Engineer: The target is a thioredoxin-like fold domain-containing protein from Bacteria candidate phyla, and the binder is a 76-residue minibinder. These are the starting sequences.

Target: MKIQVLGSGCPTCQKLHEVVLKAAKELNLEKQVEYLSGPEGVTKIVELGAMSSPVLAIDDQIVITGFNGDVEKIKSLISGKTKKAGSKYSDDCEYNQESLKVKICSCGENC

Starting binder: SNKKKIIRKVKAILKILAEEYEGDDADKFKKEAKDLMDKADDMSAKDAIKGAEDLAKKYGQAELAKLPLDKVKKEA

Predicted starting complex, target first:
């Protein structure tokens, strides 16, 4: 598991890093946290398909864009990535999963 | 298709640079970045990248933009 805080190096990016470290420490995952800032941070943000800084990414999946100080939300996002996630009765359009063979969700024409 | 991916990445870089810039002329930078992003779909990948490099240099952000734009150039 890889927890990445990505940013251009601004104070807001540093604050997000601190919040993420606190959340991860409470889950005993602090060693999994990586901070990428400056040119490398911007490069990774763009590679993941985001258009703003900072970004929290878990296993190369964007979970938050922009600053979020909610430690409990971030803990839930980290814990959610370690579970077999899948809404077993949701028929809503969820385009973050590879369960397409059972149900086809049309997201419009821009895919 | 490769051009569309490159243009999207150039737009993302421009947006991030404009959001991080806090100089007295930040509004001017944001406007120039938006103007470039608006016309980027009609530009070649090479011209879009050069435009972003030039704009970043103008506002003192060449160091922050160098690595991401170099990566995009390799893809072009």

Engineer: What does the site look like?

Analyst: It is a mostly greasy surface with polar edges. Target helices supply Pro11, Cys13, Pro39, Glu40, Val42, Thr43, Ile45, Val46 and Glu47; loops supply Ser8, Cys10, Gly38, Gly49, Ala50, Met51, Ser52 and Ser53. The binder covers it with its first and fourth helices. On helix 1, Ile16 reaches Val42, Ile45, Met51 and Ser52, while Glu20 hydrogen-bonds to Ser8. On helix 4, Leu64 and Leu67 sit over the Pro39 region, and Lys71 forms a salt bridge with Glu47. The structures here are computed models, and every effect on binding is a calculated interface score, not a laboratory result.

Engineer: The first mutant has methionine in place of Glu19, histidine in place of Leu64 and phenylalanine in place of Leu67. How does it fare?

Analyst: It comes out behind in the prediction, so the starting design remains the working design. Leu64 rests against the target's Ser8, Gly38, Pro39 and Val42; His64 only grazes Pro39. Phe67 keeps Leu67's contacts with Pro39 and Glu40, Met19 gains a firmer hold on Ser52, and the binder's Pro68 loses Thr43. A polar ring probably suits the greasy spot under position 64 poorly, though the changes are not separated.

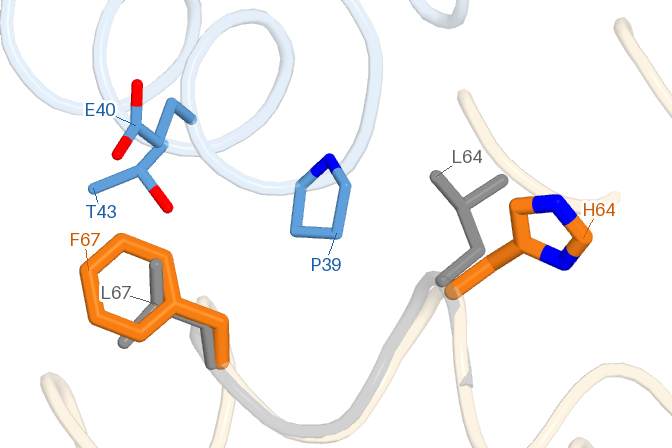
Histidine in place of Leu64 and phenylalanine in place of Leu67, old side chains gray and new ones orange, near the target's Pro39, Glu40 and Thr43 in blue. The close-ups each come from a single predicted structure, whose polar contacts are dashed; the text counts only contacts that most of the models share.

Engineer: Next, leucine in place of Lys9, isoleucine in place of Leu64 and alanine in place of Leu67?

Analyst: This mutant scores below the working design, which stays. Leu9 still lies against the target's Val46, as Lys9 does. Ile64 reaches the same four residues as Leu64, but only lightly, and Ala67 keeps Pro39 while losing Glu40. Lys71 gains contact with Glu47. Alanine's small size may leave the helix 4 side undercovered.

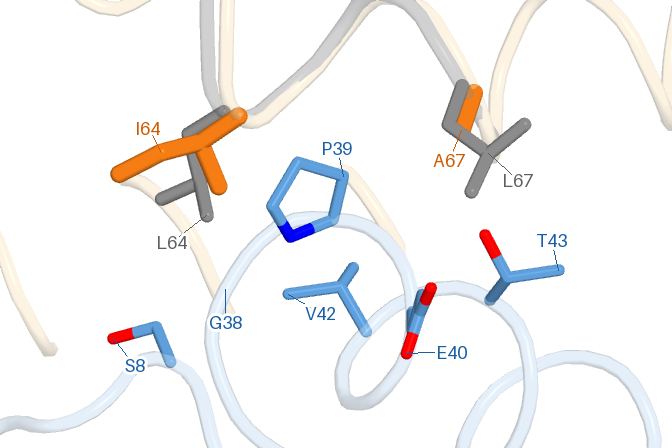
Isoleucine in place of Leu64 and alanine in place of Leu67, with the target's Ser8, Gly38, Pro39, Glu40, Val42 and Thr43.

Engineer: What about phenylalanine in place of Lys11, glycine in place of Ile13 and glutamine in place of Leu64?

Analyst: It falls far behind in the prediction, and nothing is carried forward. On helix 1, Phe11 makes no more of the target's Met51 than Lys11 does, and Gly13 has only faint contact with Val42 and Val46, where Ile13 sits firmly on Val46. On helix 4, Gln64 keeps a light touch on Pro39 alone, and Pro68 loses Pro39. A new hydrogen bond from the Lys15 side chain to Met51's backbone doesn't make up for this. The likely cost is lost greasy surface at 13 and 64 together.

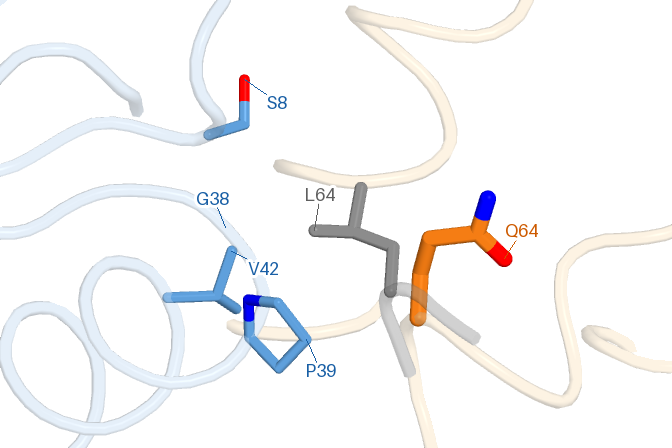
Glutamine in place of Leu64, with the target's Ser8, Gly38, Pro39 and Val42.

Engineer: And proline in place of Ala12, valine in place of Leu64 and glutamate in place of Leu67?

Analyst: Behind again in the prediction, so the working design is unchanged. Pro12 touches both Val46 and Met51, where Ala12 has only Met51, yet its helix 1 neighbours Lys15 and Ile16 lose Met51. Val64 brushes Gly38 and Pro39, Pro68 loses Pro39, and Lys71 gains Glu47. Glu67 now lies near the target's Glu40, and two like charges there probably repel.

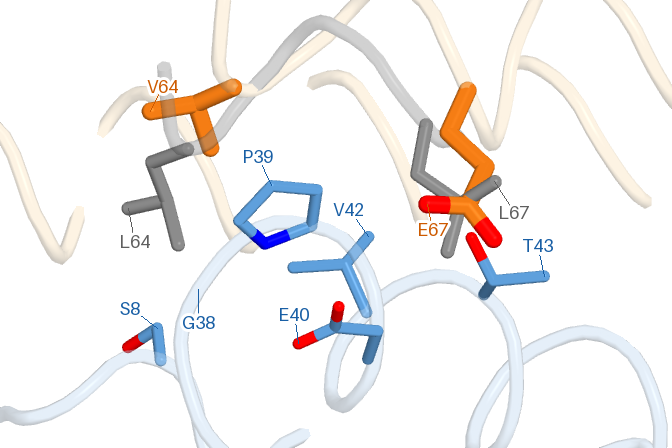
Valine in place of Leu64 and glutamate in place of Leu67, with the target's Ser8, Gly38, Pro39, Glu40, Val42 and Thr43.

Engineer: Now phenylalanine in place of Arg8, isoleucine in place of Leu17 and aspartate in place of Glu20, all on helix 1?

Analyst: This one comes out ahead in the prediction and becomes the working design. Arg8 has no lasting contact with the target; Phe8 settles against Gly49 and Met51. Asp20 keeps Glu20's hydrogen bond to Ser8 and its contact with Cys10, and adds a hydrogen bond to Ser53. Residue 17 touches nothing before or after, and the Lys15 side chain gains a hydrogen bond to Met51's backbone. An aromatic ring beside Met51 plausibly helps, but credit can't be divided among the changes.

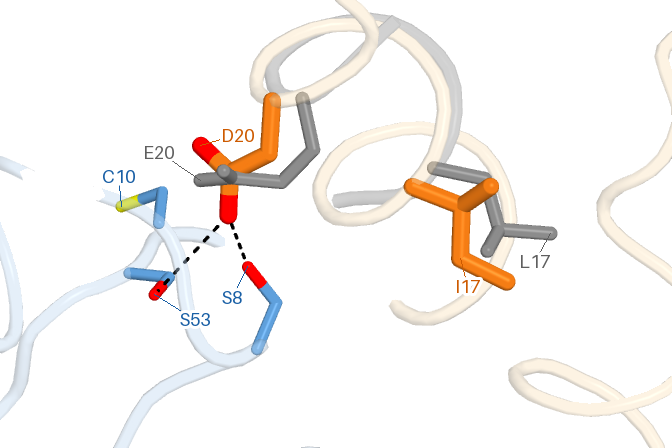
Aspartate in place of Glu20 and isoleucine in place of Leu17, with the target's Ser8, Cys10 and Ser53.

Engineer: From there, serine in place of Asp20, methionine in place of Leu64 and glutamine in place of Leu67?

Analyst: It scores about level with the working design, so the changes are not kept. Ser20 holds the hydrogen bond to Ser8 but gives up Ser53 and the contact with Cys10. Met64 keeps Gly38 and Pro39 without Val42, and Gln67 retains Pro39 and Glu40. Lys71 swaps Thr43 for Glu47. The contacts don't explain why these losses cost so little.

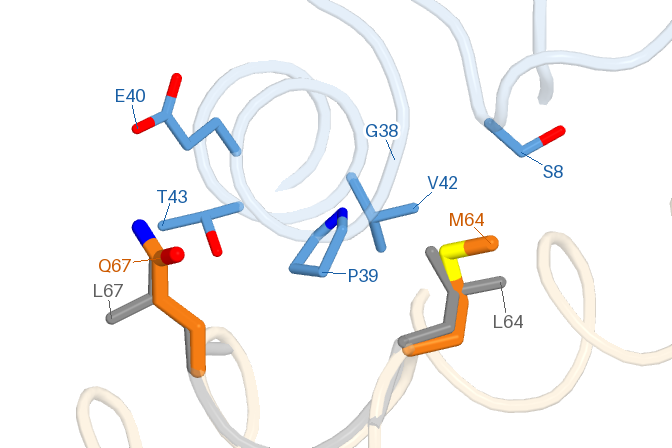
Methionine in place of Leu64 and glutamine in place of Leu67, with the target's Ser8, Gly38, Pro39, Glu40, Val42 and Thr43.

Engineer: What if tyrosine goes in place of Ala12, tyrosine in place of Ile16 and threonine in place of Lys71?

Analyst: The mutant drops far below the working design, and the model gives no trustworthy placement, so its new contacts can't be read. In the working design, Ala12 fits against Val46 and Met51, Ile16 spans Val42, Ile45, Met51 and Ser52, and Lys71 pairs with Glu47. Two bulky tyrosines in that close-fitting stretch of helix 1 may be too large, while threonine removes a useful positive charge.

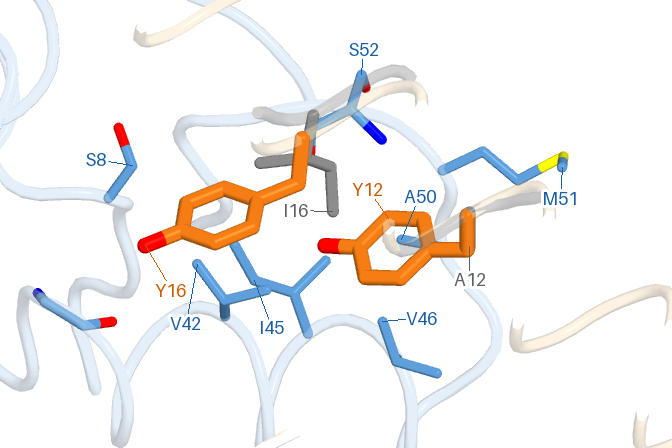
Tyrosine in place of Ile16 and tyrosine in place of Ala12, with the target's Ser8, Gly38, Val42, Ile45, Val46, Ala50, Met51 and Ser52.

Engineer: Then valine in place of Phe8, methionine in place of Ala12 and phenylalanine in place of Leu64?

Analyst: It comes out behind, and the working design stands. Val8 loses Phe8's contacts with Gly49 and Met51. Met12 spreads over Val46, Gly49, Ala50 and Met51, more than Ala12 covers. Phe64 keeps only Gly38, losing Pro39 and Val42, and Pro68 loses Pro39. Valine is probably too short to replace the ring at position 8.

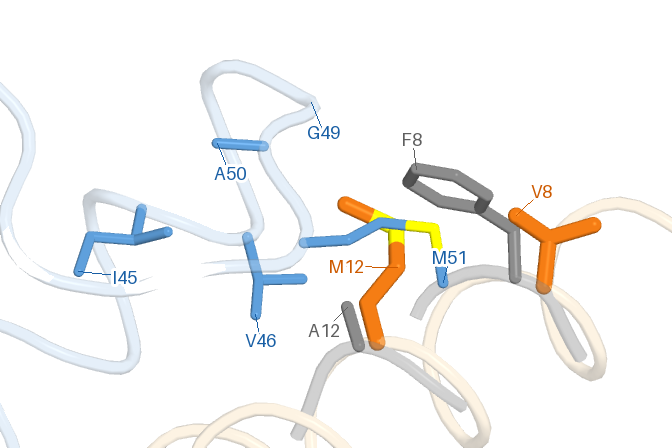
Methionine in place of Ala12 and valine in place of Phe8, with the target's Ile45, Val46, Gly49, Ala50 and Met51.

Engineer: How about methionine in place of Lys5, threonine in place of Ile13 and glycine in place of Glu19?

Analyst: This mutant scores above the working design and replaces it. The interface hardly shows why. Residues 5 and 19, both on helix 1, have no steady contact before or after. Thr13 lightly meets Val42 and Val46, where Ile13 has light contact with Val46 alone, and Lys15 even loses its hydrogen bond to Met51's backbone. The contacts leave the gain unexplained.

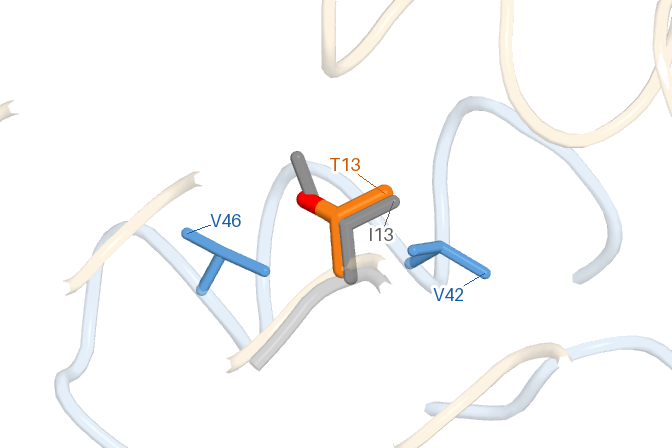
Threonine in place of Ile13, with the target's Val42 and Val46.

Engineer: Next, proline in place of Ala12, isoleucine in place of Glu63 and arginine in place of Lys71?

Analyst: It falls far behind, again without a reliable model of the complex, and is dropped. Ala12 had been seated against Val46 and Met51, Glu63 lay lightly by Pro39, and Lys71 paired with Glu47. Arginine preserves the positive charge, so proline, which tends to disturb helices, is a likelier culprit, but the mutant doesn't isolate it.

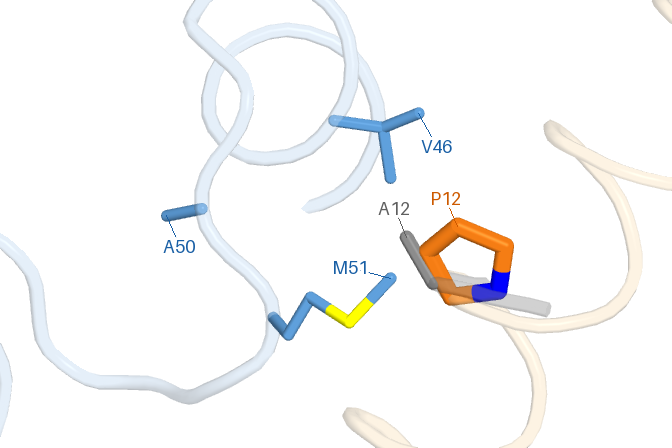
Proline in place of Ala12, with the target's Val46, Ala50 and Met51.

Engineer: And valine in place of Phe8, glutamine in place of Glu22 and proline in place of Leu67?

Analyst: Its predicted standing is below the working design, which is retained. Val8 only skims Met51 and loses Gly49. Gln22, in the loop after helix 1, gives up a faint contact with Pro11. On helix 4, Pro67 keeps Pro39 but not Glu40, and Pro68 loses Pro39. The smaller side chain at 8 and a second proline in helix 4 could both contribute.

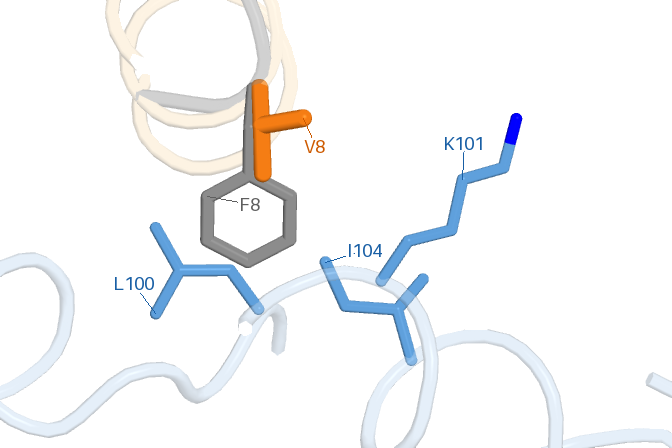
Valine in place of Phe8, with the target's Leu100, Lys101 and Ile104.

Engineer: What do asparagine in place of Thr13, phenylalanine in place of Ile16 and glutamate in place of Asp20 do?

Analyst: Together they score far below the working design, with no dependable arrangement of the two chains, so they are set aside. What is at stake is Ile16's broad contact with Val42, Ile45, Met51 and Ser52, and Asp20's hydrogen bonds to Ser8 and Ser53. Phenylalanine may be too big for the space isoleucine fills, though the changes arrive together.

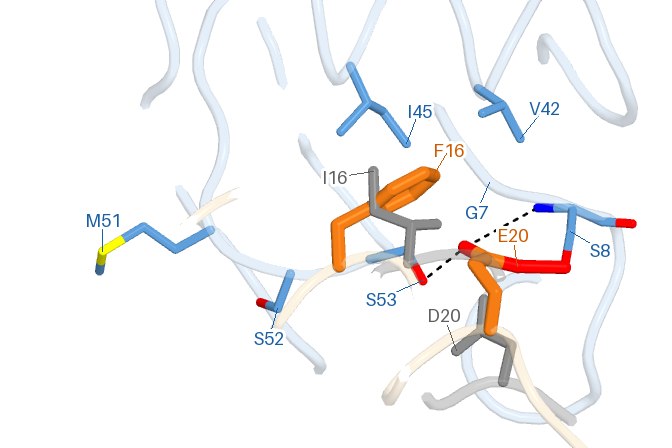
Phenylalanine in place of Ile16 and glutamate in place of Asp20, with the target's Gly7, Ser8, Val42, Ile45, Met51, Ser52 and Ser53.

Engineer: Glutamate in place of Asp20 again, now with glutamine in place of Lys11 and methionine in place of Leu67?

Analyst: This mutant comes out behind in the prediction, leaving the working design as it was. Glu20 keeps the hydrogen bonds to Ser8 and Ser53 but shifts its other contact from Ser8 to Ser53, still touching Cys10. Gln11 has a weaker hold on Met51 than Lys11, although Lys15 gains one. Met67 keeps Pro39 and Glu40 and adds Thr43. With so much preserved, the contacts don't clearly account for the drop.

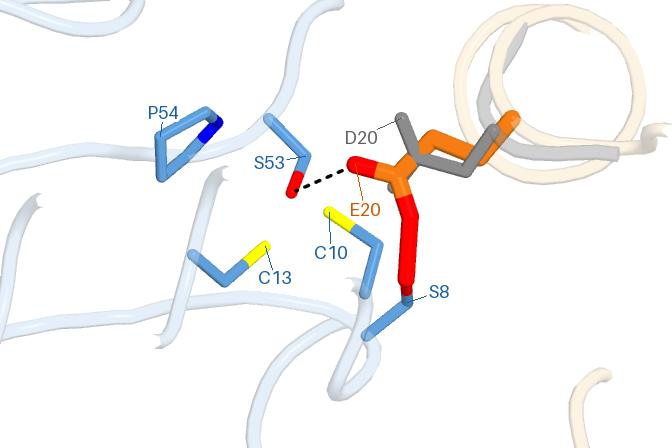
Glutamate in place of Asp20, with the target's Ser8, Cys10, Cys13, Ser53 and Pro54.

Engineer: Now tyrosine in place of Phe8, phenylalanine in place of Lys15, glycine in place of Glu22 and methionine in place of Leu64?

Analyst: It scores below the working design, so none of it carries forward. Locally it looks good: Tyr8 keeps Gly49 and Met51 and adds a side-chain hydrogen bond to Gly49's backbone, Phe15 presses on Met51 more firmly than Lys15, and Met64 retains all four of Leu64's partners. But Gly22 loses Pro11, Pro68 loses Pro39, and the whole binder shifts on the target. That shift may matter more than the local gains.

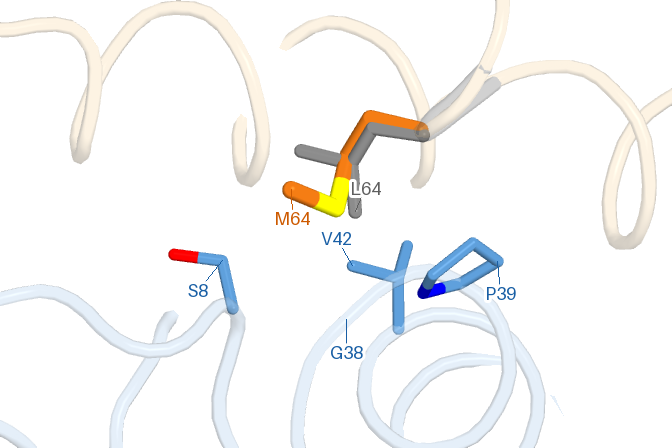
Methionine in place of Leu64, with the target's Ser8, Gly38, Pro39 and Val42.

Engineer: What about methionine in place of Lys4, aspartate in place of Lys57, glutamine in place of Pro68 and leucine in place of Val72?

Analyst: The prediction puts it ahead, and it becomes the working design. Only position 68, on helix 4, touches the target. Pro68 leans on Pro39, Val42 and Thr43. Gln68 gives up the first two, but its backbone hydrogen-bonds to Thr43, it reaches Val46, and it forms a hydrogen bond with Glu47. Lys9 also moves against Glu47. A polar side chain plausibly suits this polar edge, though the three non-contacting changes may contribute too.

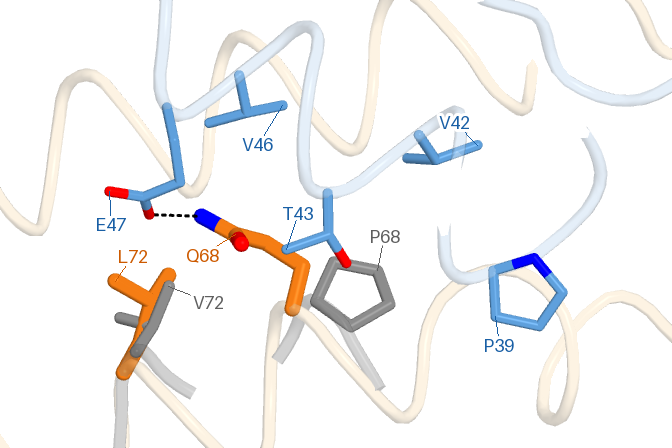
Glutamine in place of Pro68 and leucine in place of Val72, with the target's Pro39, Val42, Thr43, Val46 and Glu47.

Engineer: From that design, leucine in place of Phe8, valine in place of Ile16, phenylalanine in place of Glu63 and phenylalanine in place of Leu64?

Analyst: Behind in the prediction, and not adopted. Leu8 loses both Gly49 and Met51. Val16 keeps Val42, Met51 and Ser52 but not Ile45. Phe63 gains a solid contact with Pro39, while Phe64 loses Pro39 and Val42, keeping Ser8 and Gly38. Less greasy coverage at 8 and 16 is a reasonable explanation, not a proven one.

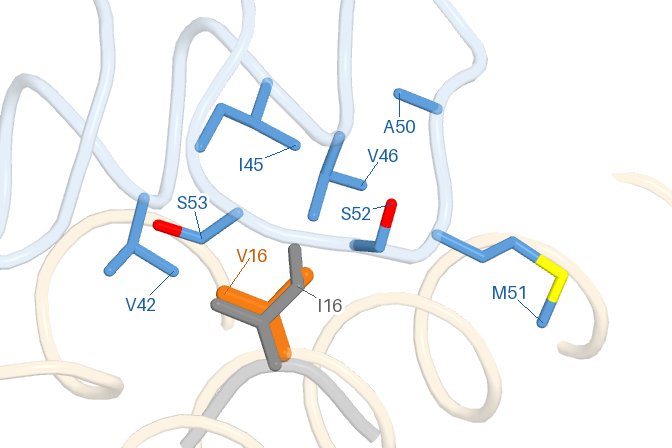
Valine in place of Ile16, with the target's Val42, Ile45, Val46, Ala50, Met51, Ser52 and Ser53.

Engineer: And arginine in place of Phe8, glutamate in place of Asp20 and proline in place of Gln68?

Analyst: It lands far below the working design, which holds. Arg8 makes no steady contact, losing Gly49 and Met51. Glu20 keeps its hydrogen bonds to Ser8 and Ser53. Pro68 regains Pro39 and Val42 but loses the hydrogen bonds to Thr43 and Glu47; Lys9 and Lys71 also leave Glu47, with Lys71 turning to Thr43. Losing the ring at 8 and the polar links at 68 probably both hurt.

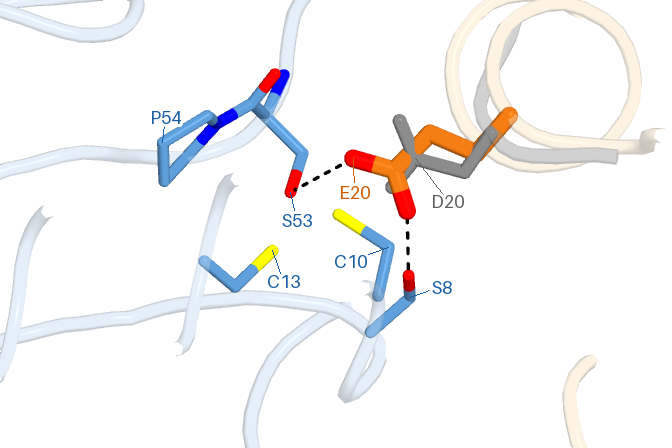
Glutamate in place of Asp20, with the target's Ser8, Cys10, Cys13, Ser53 and Pro54.

Engineer: Leucine in place of Ile17, glutamate in place of Asp20, alanine in place of Leu67 and proline in place of Gln68?

Analyst: This too scores far below the working design and is not kept. Glu20 matches Asp20's contacts, and residue 17 has none either way. Ala67 holds Pro39 but loses Glu40 and Thr43. Pro68 again trades its hydrogen bonds for Pro39 and Val42, and Lys9 loses Glu47. The visible losses lie mainly on the helix 4 side, where a smaller residue 67 likely covers less.

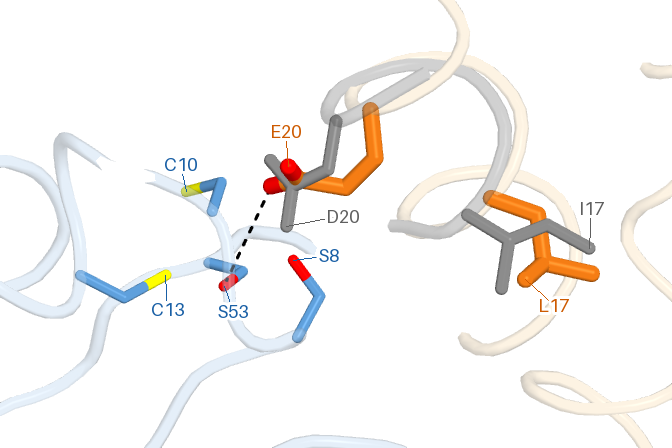
Glutamate in place of Asp20 and leucine in place of Ile17, with the target's Ser8, Cys10, Cys13 and Ser53.

Engineer: Which design stands as the overall best?

Analyst: The one carrying glutamine at position 68, with the earlier accepted changes. It scores far above the starting design, and its modelled interface is confident.

Final binder: SNKMMIIFKVKATLKIIAGDYEGDDADKFKKEAKDLMDKADDMSAKDAIKGAEDLADKYGQAELAKLQLDKLKKEA

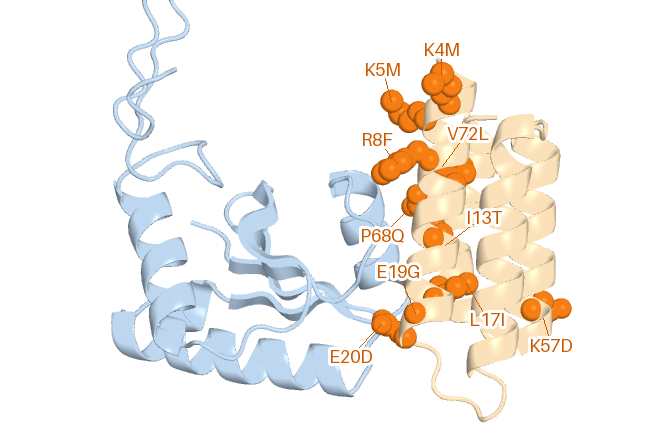
The whole final complex, target pale blue and binder pale orange, with the side chains that differ from the start shown as orange spheres.

Engineer: So what does this target want from a binder?

Analyst: The predictions favor a greasy core with polar contacts around it. On helix 1, Ile16 is the centre, spanning Val42, Ile45, Met51 and Ser52; mutants with tyrosine, phenylalanine or valine there all fall behind. Ala12 keeps a small side chain by Val46 and Met51, and proline, tyrosine and methionine each appear in losing mutants. Position 8 favors an aromatic ring against Gly49 and Met51: valine, leucine and arginine lose most or all of that contact, while tyrosine keeps it but was tested only in a mixed mutant that shifted.

Near Ser8 and Ser53, position 20 wants a short polar side chain. Aspartate is the choice carried forward, serine came out level in company, and returning to glutamate always accompanied a loss, even with the hydrogen bonds intact.

On helix 4, leucine at 64 and 67 covers the Pro39 region. Polar or smaller replacements at 64 weaken the contact; methionine is the closest substitute, with mixed results. At 67, avoid an acid beside Glu40, and expect alanine to cover less. Glutamine at 68 suits Thr43 and Glu47, and lysines at 9 and 71 place positive charge near Glu47.

Almost every change was tested in company, so these are preferences, not proofs. Some gains, such as those with changes at 5, 13 and 19, have no clear explanation in the contacts.